We started from a helical minibinder of 64 residues, set against MtlR, the mannitol repressor of Psychromonas.

The target sequence: MTKFARLKFDIDIVETLSEAETPYDFFTASFDLFEDAVDILIQNVFRKDDYAVKYAVEPLLSRDGPLAHLPVRIKLLYGLGLLSQGSYQDIEKFIGLKEFVQSEGESIEFLSLALIERLNAIRAVAKILPPNLGDNQLEESSHYIVQMKLEQNRQVIKSSLILAITEIIKELHRDTPLS

The starting binder: MTLKEIREWLKEGKGGFAVVRKDFLALFEAAEKVRKSPPPDKEKAVERLQKIVERLAENVAKLQ

Computed backbone of the complex, before any changes:
Amino acid sequence: MTKFARLKFDIDIVETLSEAETPYDFFTASFDLFEDAVDILIQNVFRKDDYAVKYAVEPLLSRDGPLAHLPVRIKLLYGLGLLSQGSYQDIEKFIGLKEFVQSEGESIEFLSLALIERLNAIRAVAKILPPNLGDNQLEESSHYIVQMKLEQNRQVIKSSLILAITEIIKELHRDTPLS
Amino acid sequence: MTLKEIREWLKEGKGGFAVVRKDFLALFEAAEKVRKSPPPDKEKAVERLQKIVERLAENVAKLQ
């Protein structure tokens, strides 16, 4: 991947995820970004000009193939040694977060303790996410100050997640030994 | 990545799981057999390829 293509992809990640206002929208968009990043990895590793790739690998990974969906695709890459255990586990946990926020509907917010606890279980996120974001020490503050601090904390969580996702995708493409 | 490079990567086994790497390598070999087979033998070669695809998908789905 060229420097310009890498930079444009990183910018698209930031723009896409910054626009998500709810965890539901955020983790749905994150899933789509991981799908795109995994597709890029597969295309970089398995060149289409090889007969075996065109005849066997592409039908296997096609929309109608047995390994079409992201959760199974990352298992294949992990099983082949093309995806590190850390990256594999982080992406699986992001998939689980998408499922979690979808099952809870839009009632889950970025400051929800249930979400923050799950975020801290993701290795790439735990390295970046500040402690005590769900804990507010603004006693007796005005309503406007409290709302400003809550918005700031929501943006800190979103920014931390964007950085973690960007790092995971960078490692995904760096962990490929032949590109 | 060339076919030769992919095969060497899979044989070295520096990561992943041996059963998955072996199934994926068998997939490449079966695809070559389909390409090289004359018409009366292609149908059998395709059937063998399809069985390997099914086995690979099953072994991949079992990974934690």

The binder's second helix lay across target residues Y51, A52, A56, F46 and L80, while its third met P66, L67, K75 and L76. Its first helix reached the target's F46 and L82, and binder loop residue F17 made a backbone hydrogen bond with target G79. All structures and outcomes here were computed by prediction, and none was measured. Each trial was built on the best design so far and compared with it.

We began with L63R, in the binder's tail, where leucine rested against target K75 and hydrogen-bonded to it through the backbone. In the presence of L63R, predicted binding appeared diminished. The variant could not be placed reliably, perhaps because arginine brought a positive charge up to a lysine.

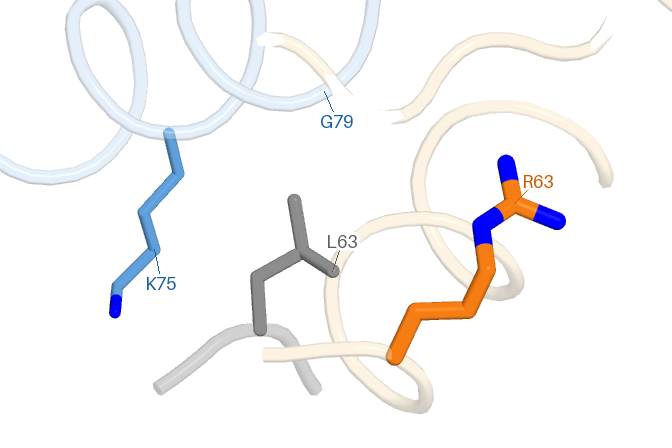
L63R overlaid on the earlier pose near target K75 and G79, with the old side chain gray, the new one orange and target residues blue. Each close-up shows one of several predicted models, with close polar atoms joined by dashes; the description keeps to bonds found in a majority of the models.

The second trial, F28L, changed a second-helix ring that contacted target F46, A52 and V57. F28L rendered the binder more potent in the prediction, and we kept it. Leucine only grazed V57, while binder L3 picked up target A52. The smaller side chain may have let the helices settle more comfortably.

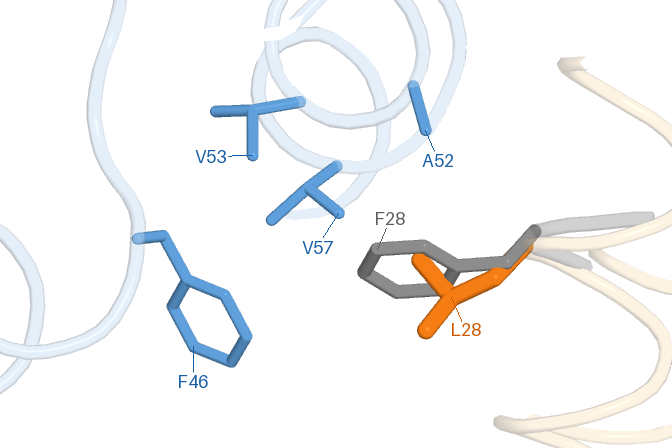
F28L beside target F46, A52, V53 and V57.

One turn back, F24M replaced a ring lying against target F46 and L80. Following F24M, computed binding was sharply reduced. Methionine held L80 but lost F46, and binder V34 lost target Y55. A flexible chain was probably a poor substitute for a broad ring bridging this hydrophobic patch.

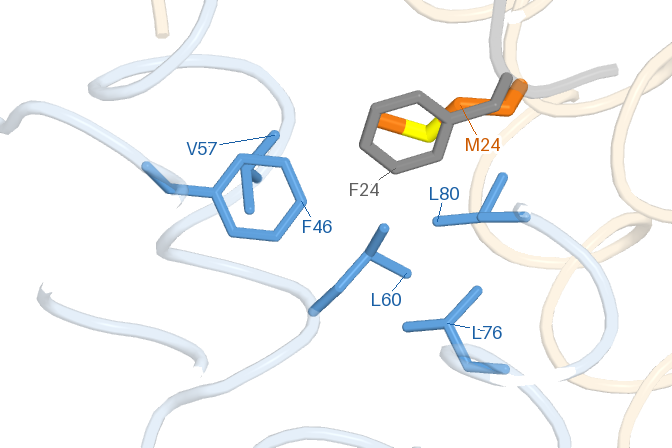
F24M among target F46, V57, L60, L76 and L80.

In the first helix, I6L altered another residue touching target F46. Carrying I6L, the binder was predicted to attach more firmly, and this swap stayed too. Leucine still met F46, and binder L3 gave up target A52. The contacts did not explain the gain, though leucine generally suits a helix better than isoleucine.

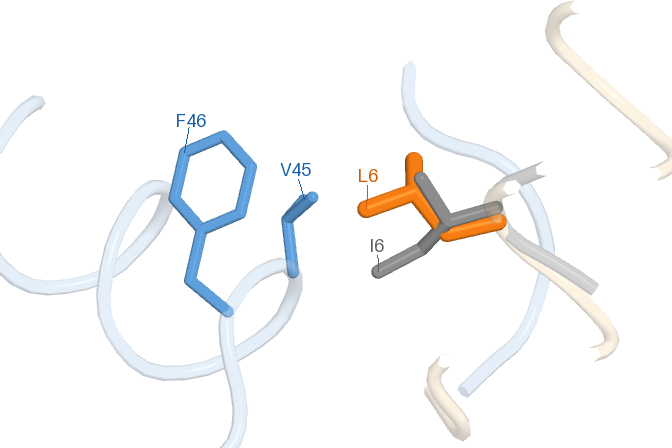
I6L next to target V45 and F46.

Next came R21Y, at a second-helix arginine that brushed target G79 and L80. With R21Y present, modelled binding appeared greatly diminished. No dependable pose emerged, and a rigid ring may have been hard to fit so near the target's backbone.

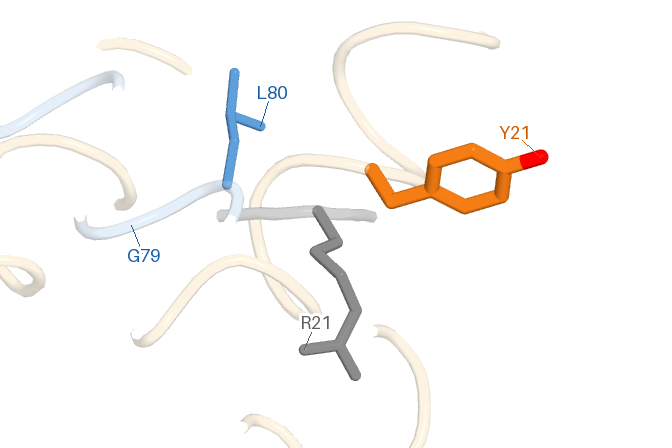
R21Y superimposed on the earlier pose, with target G79 and L80.

The sixth trial paired V20I with V60Y. Binder V20, in the second helix, sat on target G79 and L80, and V60, in the third, nestled among target L67, K75 and L76. The pair rendered the binder far less potent by prediction, with no trustworthy pose. Both swaps added bulk at close contacts, so either might have caused crowding.

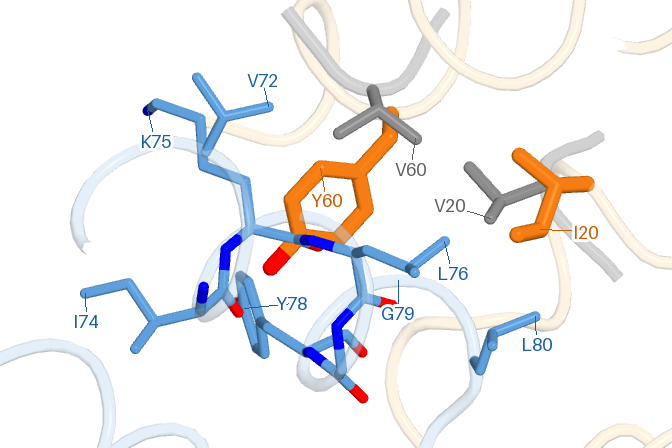
V60Y and V20I on the earlier pose, with the target stretch from I74 to L80 and nearby V72.

G16F changed a binder loop glycine that skimmed the target from Y78 to G81. Following G16F, predicted binding was much reduced. The model could not settle on a placement. The loop may have needed glycine's flexibility, or simply had no room for a ring.

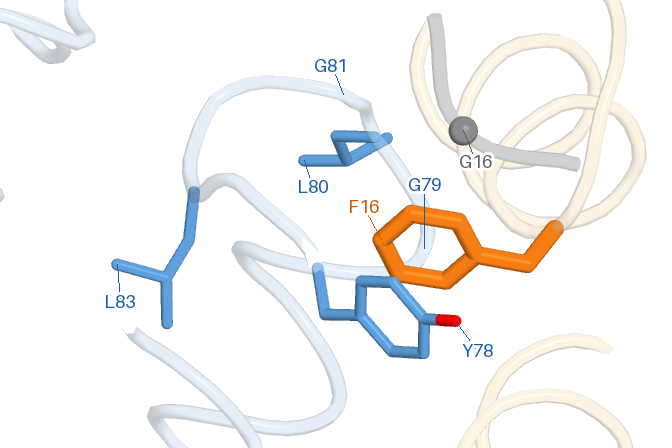
G16F overlaid on the earlier pose, facing target Y78, G79, L80, G81 and L83.

In the third helix, A57F replaced an alanine resting on target P66. Carrying A57F, the binder was expected to attach much less firmly. The ring kept P66 and added L67, so more contact did not mean a better design. Possibly alanine had allowed a closer approach to this target loop.

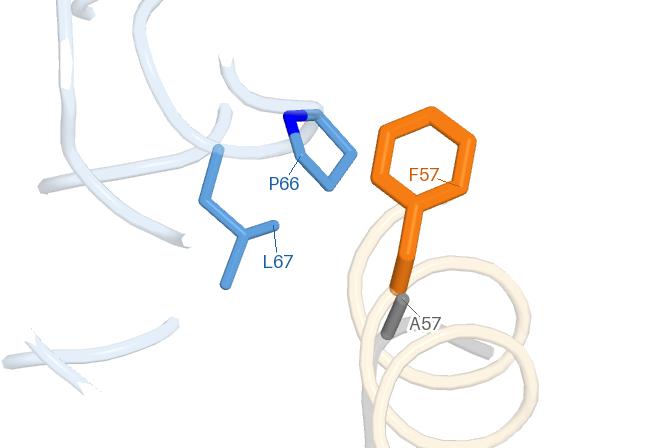
A57F against target P66 and L67.

We returned to binder position 6 with L6Y, where leucine touched target F46. In the presence of L6Y, computed binding appeared severely diminished, and the pose became uncertain. Since isoleucine and leucine had both fitted, tyrosine was probably too large or too polar.

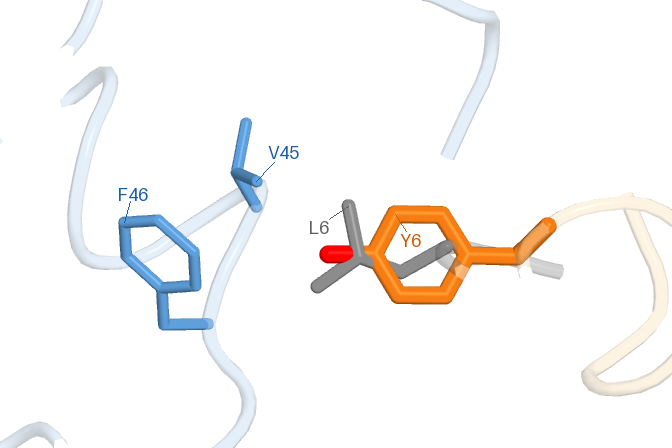
L6Y placed on the earlier pose, near target V45 and F46.

G15P changed the binder's neighboring loop glycine, which lay lightly against target L80 and G81. G15P rendered the binder far less potent in the model. Proline made the same faint contacts, which left the loss unexplained, though its rigid backbone may have strained the loop.

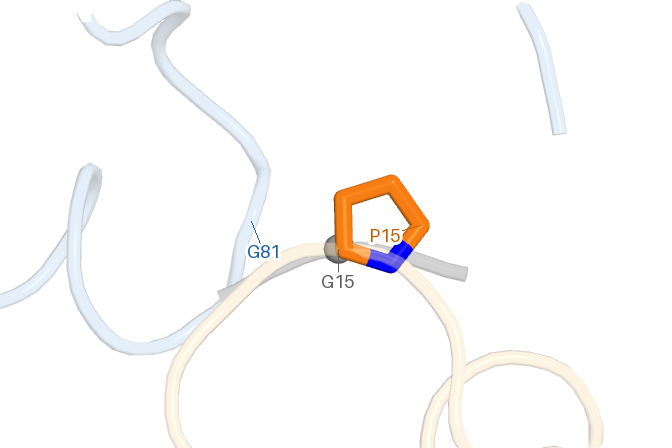
G15P beside target G81.

Then L10K and R35I came together. Binder L10, in the first helix, contacted target L80, and R35, in the second, lay along target Y51. Following these swaps, predicted binding was greatly reduced, and no reliable pose remained. A charge against L80 could have been costly, as could a short, branched side chain at Y51, but we could not separate them.

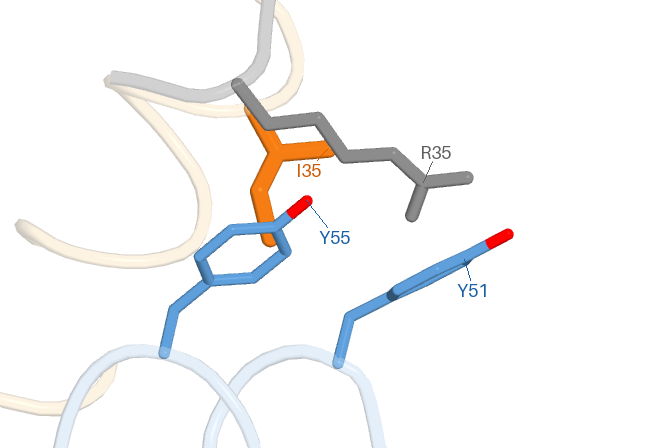
R35I with target Y51 and Y55.

R21E revisited the binder arginine at the edge of target G79 and L80. Carrying R21E, the binder was predicted to attach far less firmly. As with tyrosine, the placement was in doubt. That such different replacements both fared badly suggested a need for arginine itself, perhaps its reach and positive charge near backbone carbonyls.

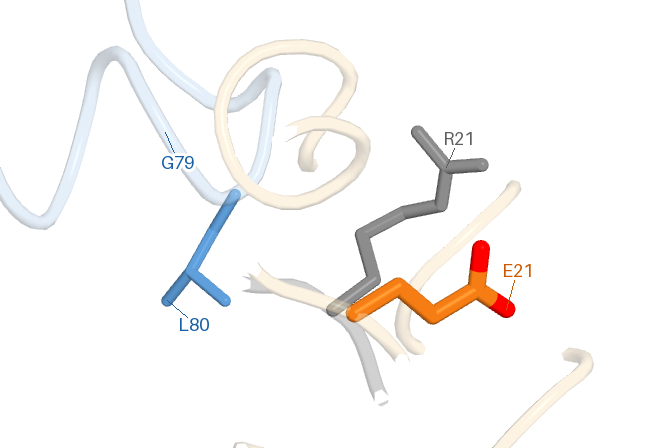
R21E superimposed on the earlier pose, by target G79 and L80.

Another trial combined L27F and Q64F. Binder L27, in the second helix, touched target A56, while the terminal Q64 grazed target K75, Y88 and E92. With both present, modelled binding appeared much diminished. F27 spread over A56, V57 and L60, F64 leaned on K75, and binder F24 traded target V57 for L76. The rings may have disturbed the existing fit, but neither could be blamed alone.

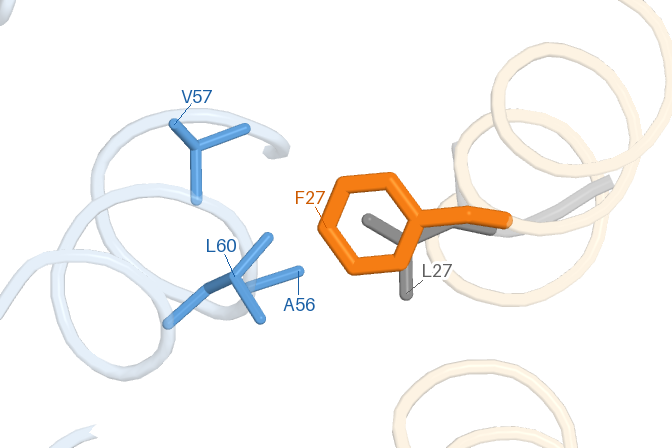
L27F facing target A56, V57 and L60.

E32I replaced a second-helix glutamate that only just reached target Y51 and A52. E32I rendered the binder much less potent by computation. Isoleucine found no lasting contact and the binder shifted, its F24 gaining target L76 and its L3 losing target D50. This rim position seemed to prefer a polar side chain.

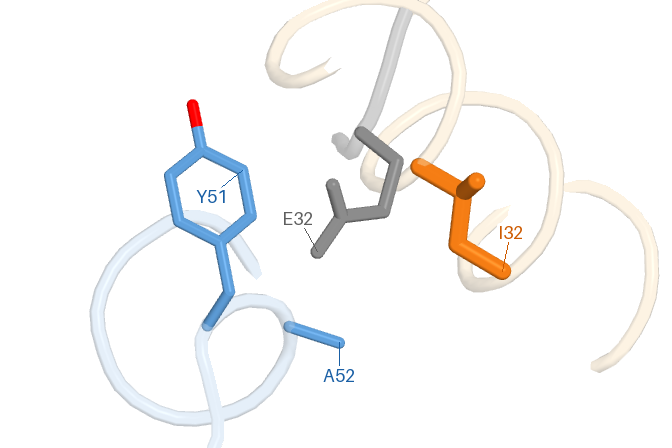
E32I near target Y51 and A52.

R35E and L56F were tried together. Binder R35 lay on target Y51, and L56, in the third helix, made only glancing contact with target L60 and L76. Following these swaps, predicted binding was enhanced, and both were carried forward. E35 kept Y51, while F56 now sat snugly against L60 and L76. The ring plausibly filled spare hydrophobic space, although the gain could be credited only to the pair.

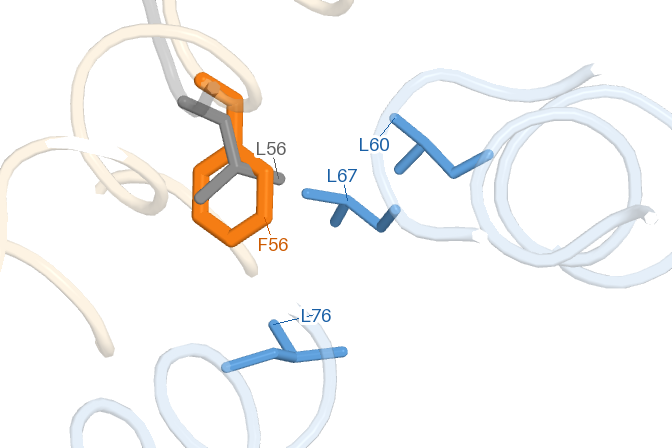
L56F among target L60, L67 and L76.

Earlier in the third helix, L49F changed a leucine that brushed target A56. Carrying L49F, the binder was expected to attach far less firmly. The ring pressed on target Y55 and A56, so lost contact was not the explanation. Its bulk may have upset the binder's own packing.

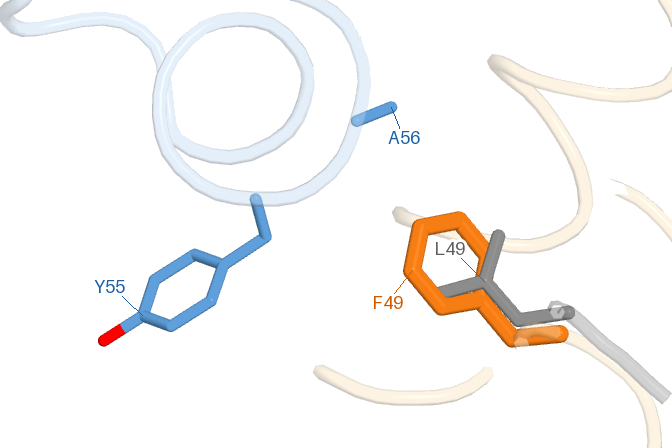
L49F against target Y55 and A56.

M1E altered the binder's first residue, which rested on target P177. In the presence of M1E, predicted binding appeared strongly diminished. Glutamate held no consistent contact, suggesting that a nonpolar side chain mattered even at this loose end.

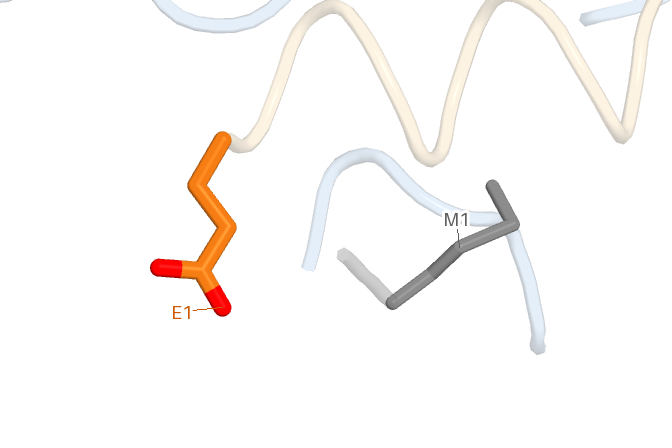
M1E, with the old binder laid onto the new pose and no target residue close enough to draw.

The best design overall carried I6L, F28L, R35E and L56F. It was predicted to bind far better than the start, with a confidently modelled interface.

Its sequence: MTLKELREWLKEGKGGFAVVRKDFLALLEAAEKVEKSPPPDKEKAVERLQKIVERFAENVAKLQ

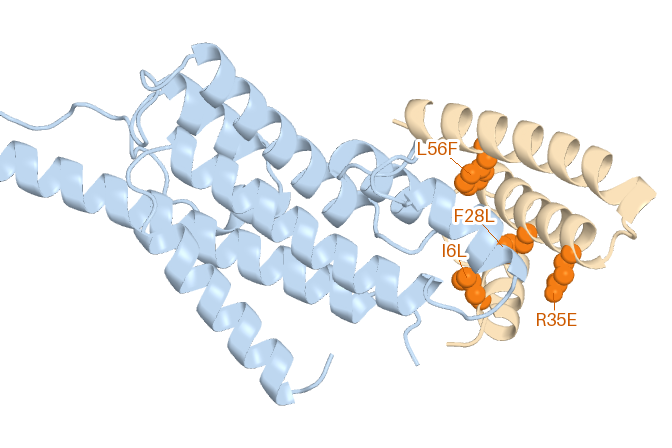
The final complex, with the target pale blue, the binder pale orange and the side chains changed from the start as orange spheres.

So what did this target want? The predictions favored a largely hydrophobic face, closely matched in size. Around target F46 and L80, that meant phenylalanine at binder position 24 and leucine at 6, with the smaller leucine at 28 nearby. Along the target's G79 and G81, they favored keeping binder glycines 15 and 16 and arginine 21, in a design that retained F17's backbone hydrogen bond.

On the other side, they favored phenylalanine at binder position 56 against target L60 and L76, tested only together with glutamate at 35. They also preferred alanine at 57 by target P66, leucine at 63 by target K75, methionine at 1 and glutamate at 32. Binder L10, V20, L27 and V60 remained in the interface, though each was changed only in a pair.

What the predictions disfavored was stiffening the glycine loop, putting charge in place of nonpolar contacts, and adding rings at binder positions 6, 16, 21, 49 or 57. An extra contact alone was no sign of better predicted binding.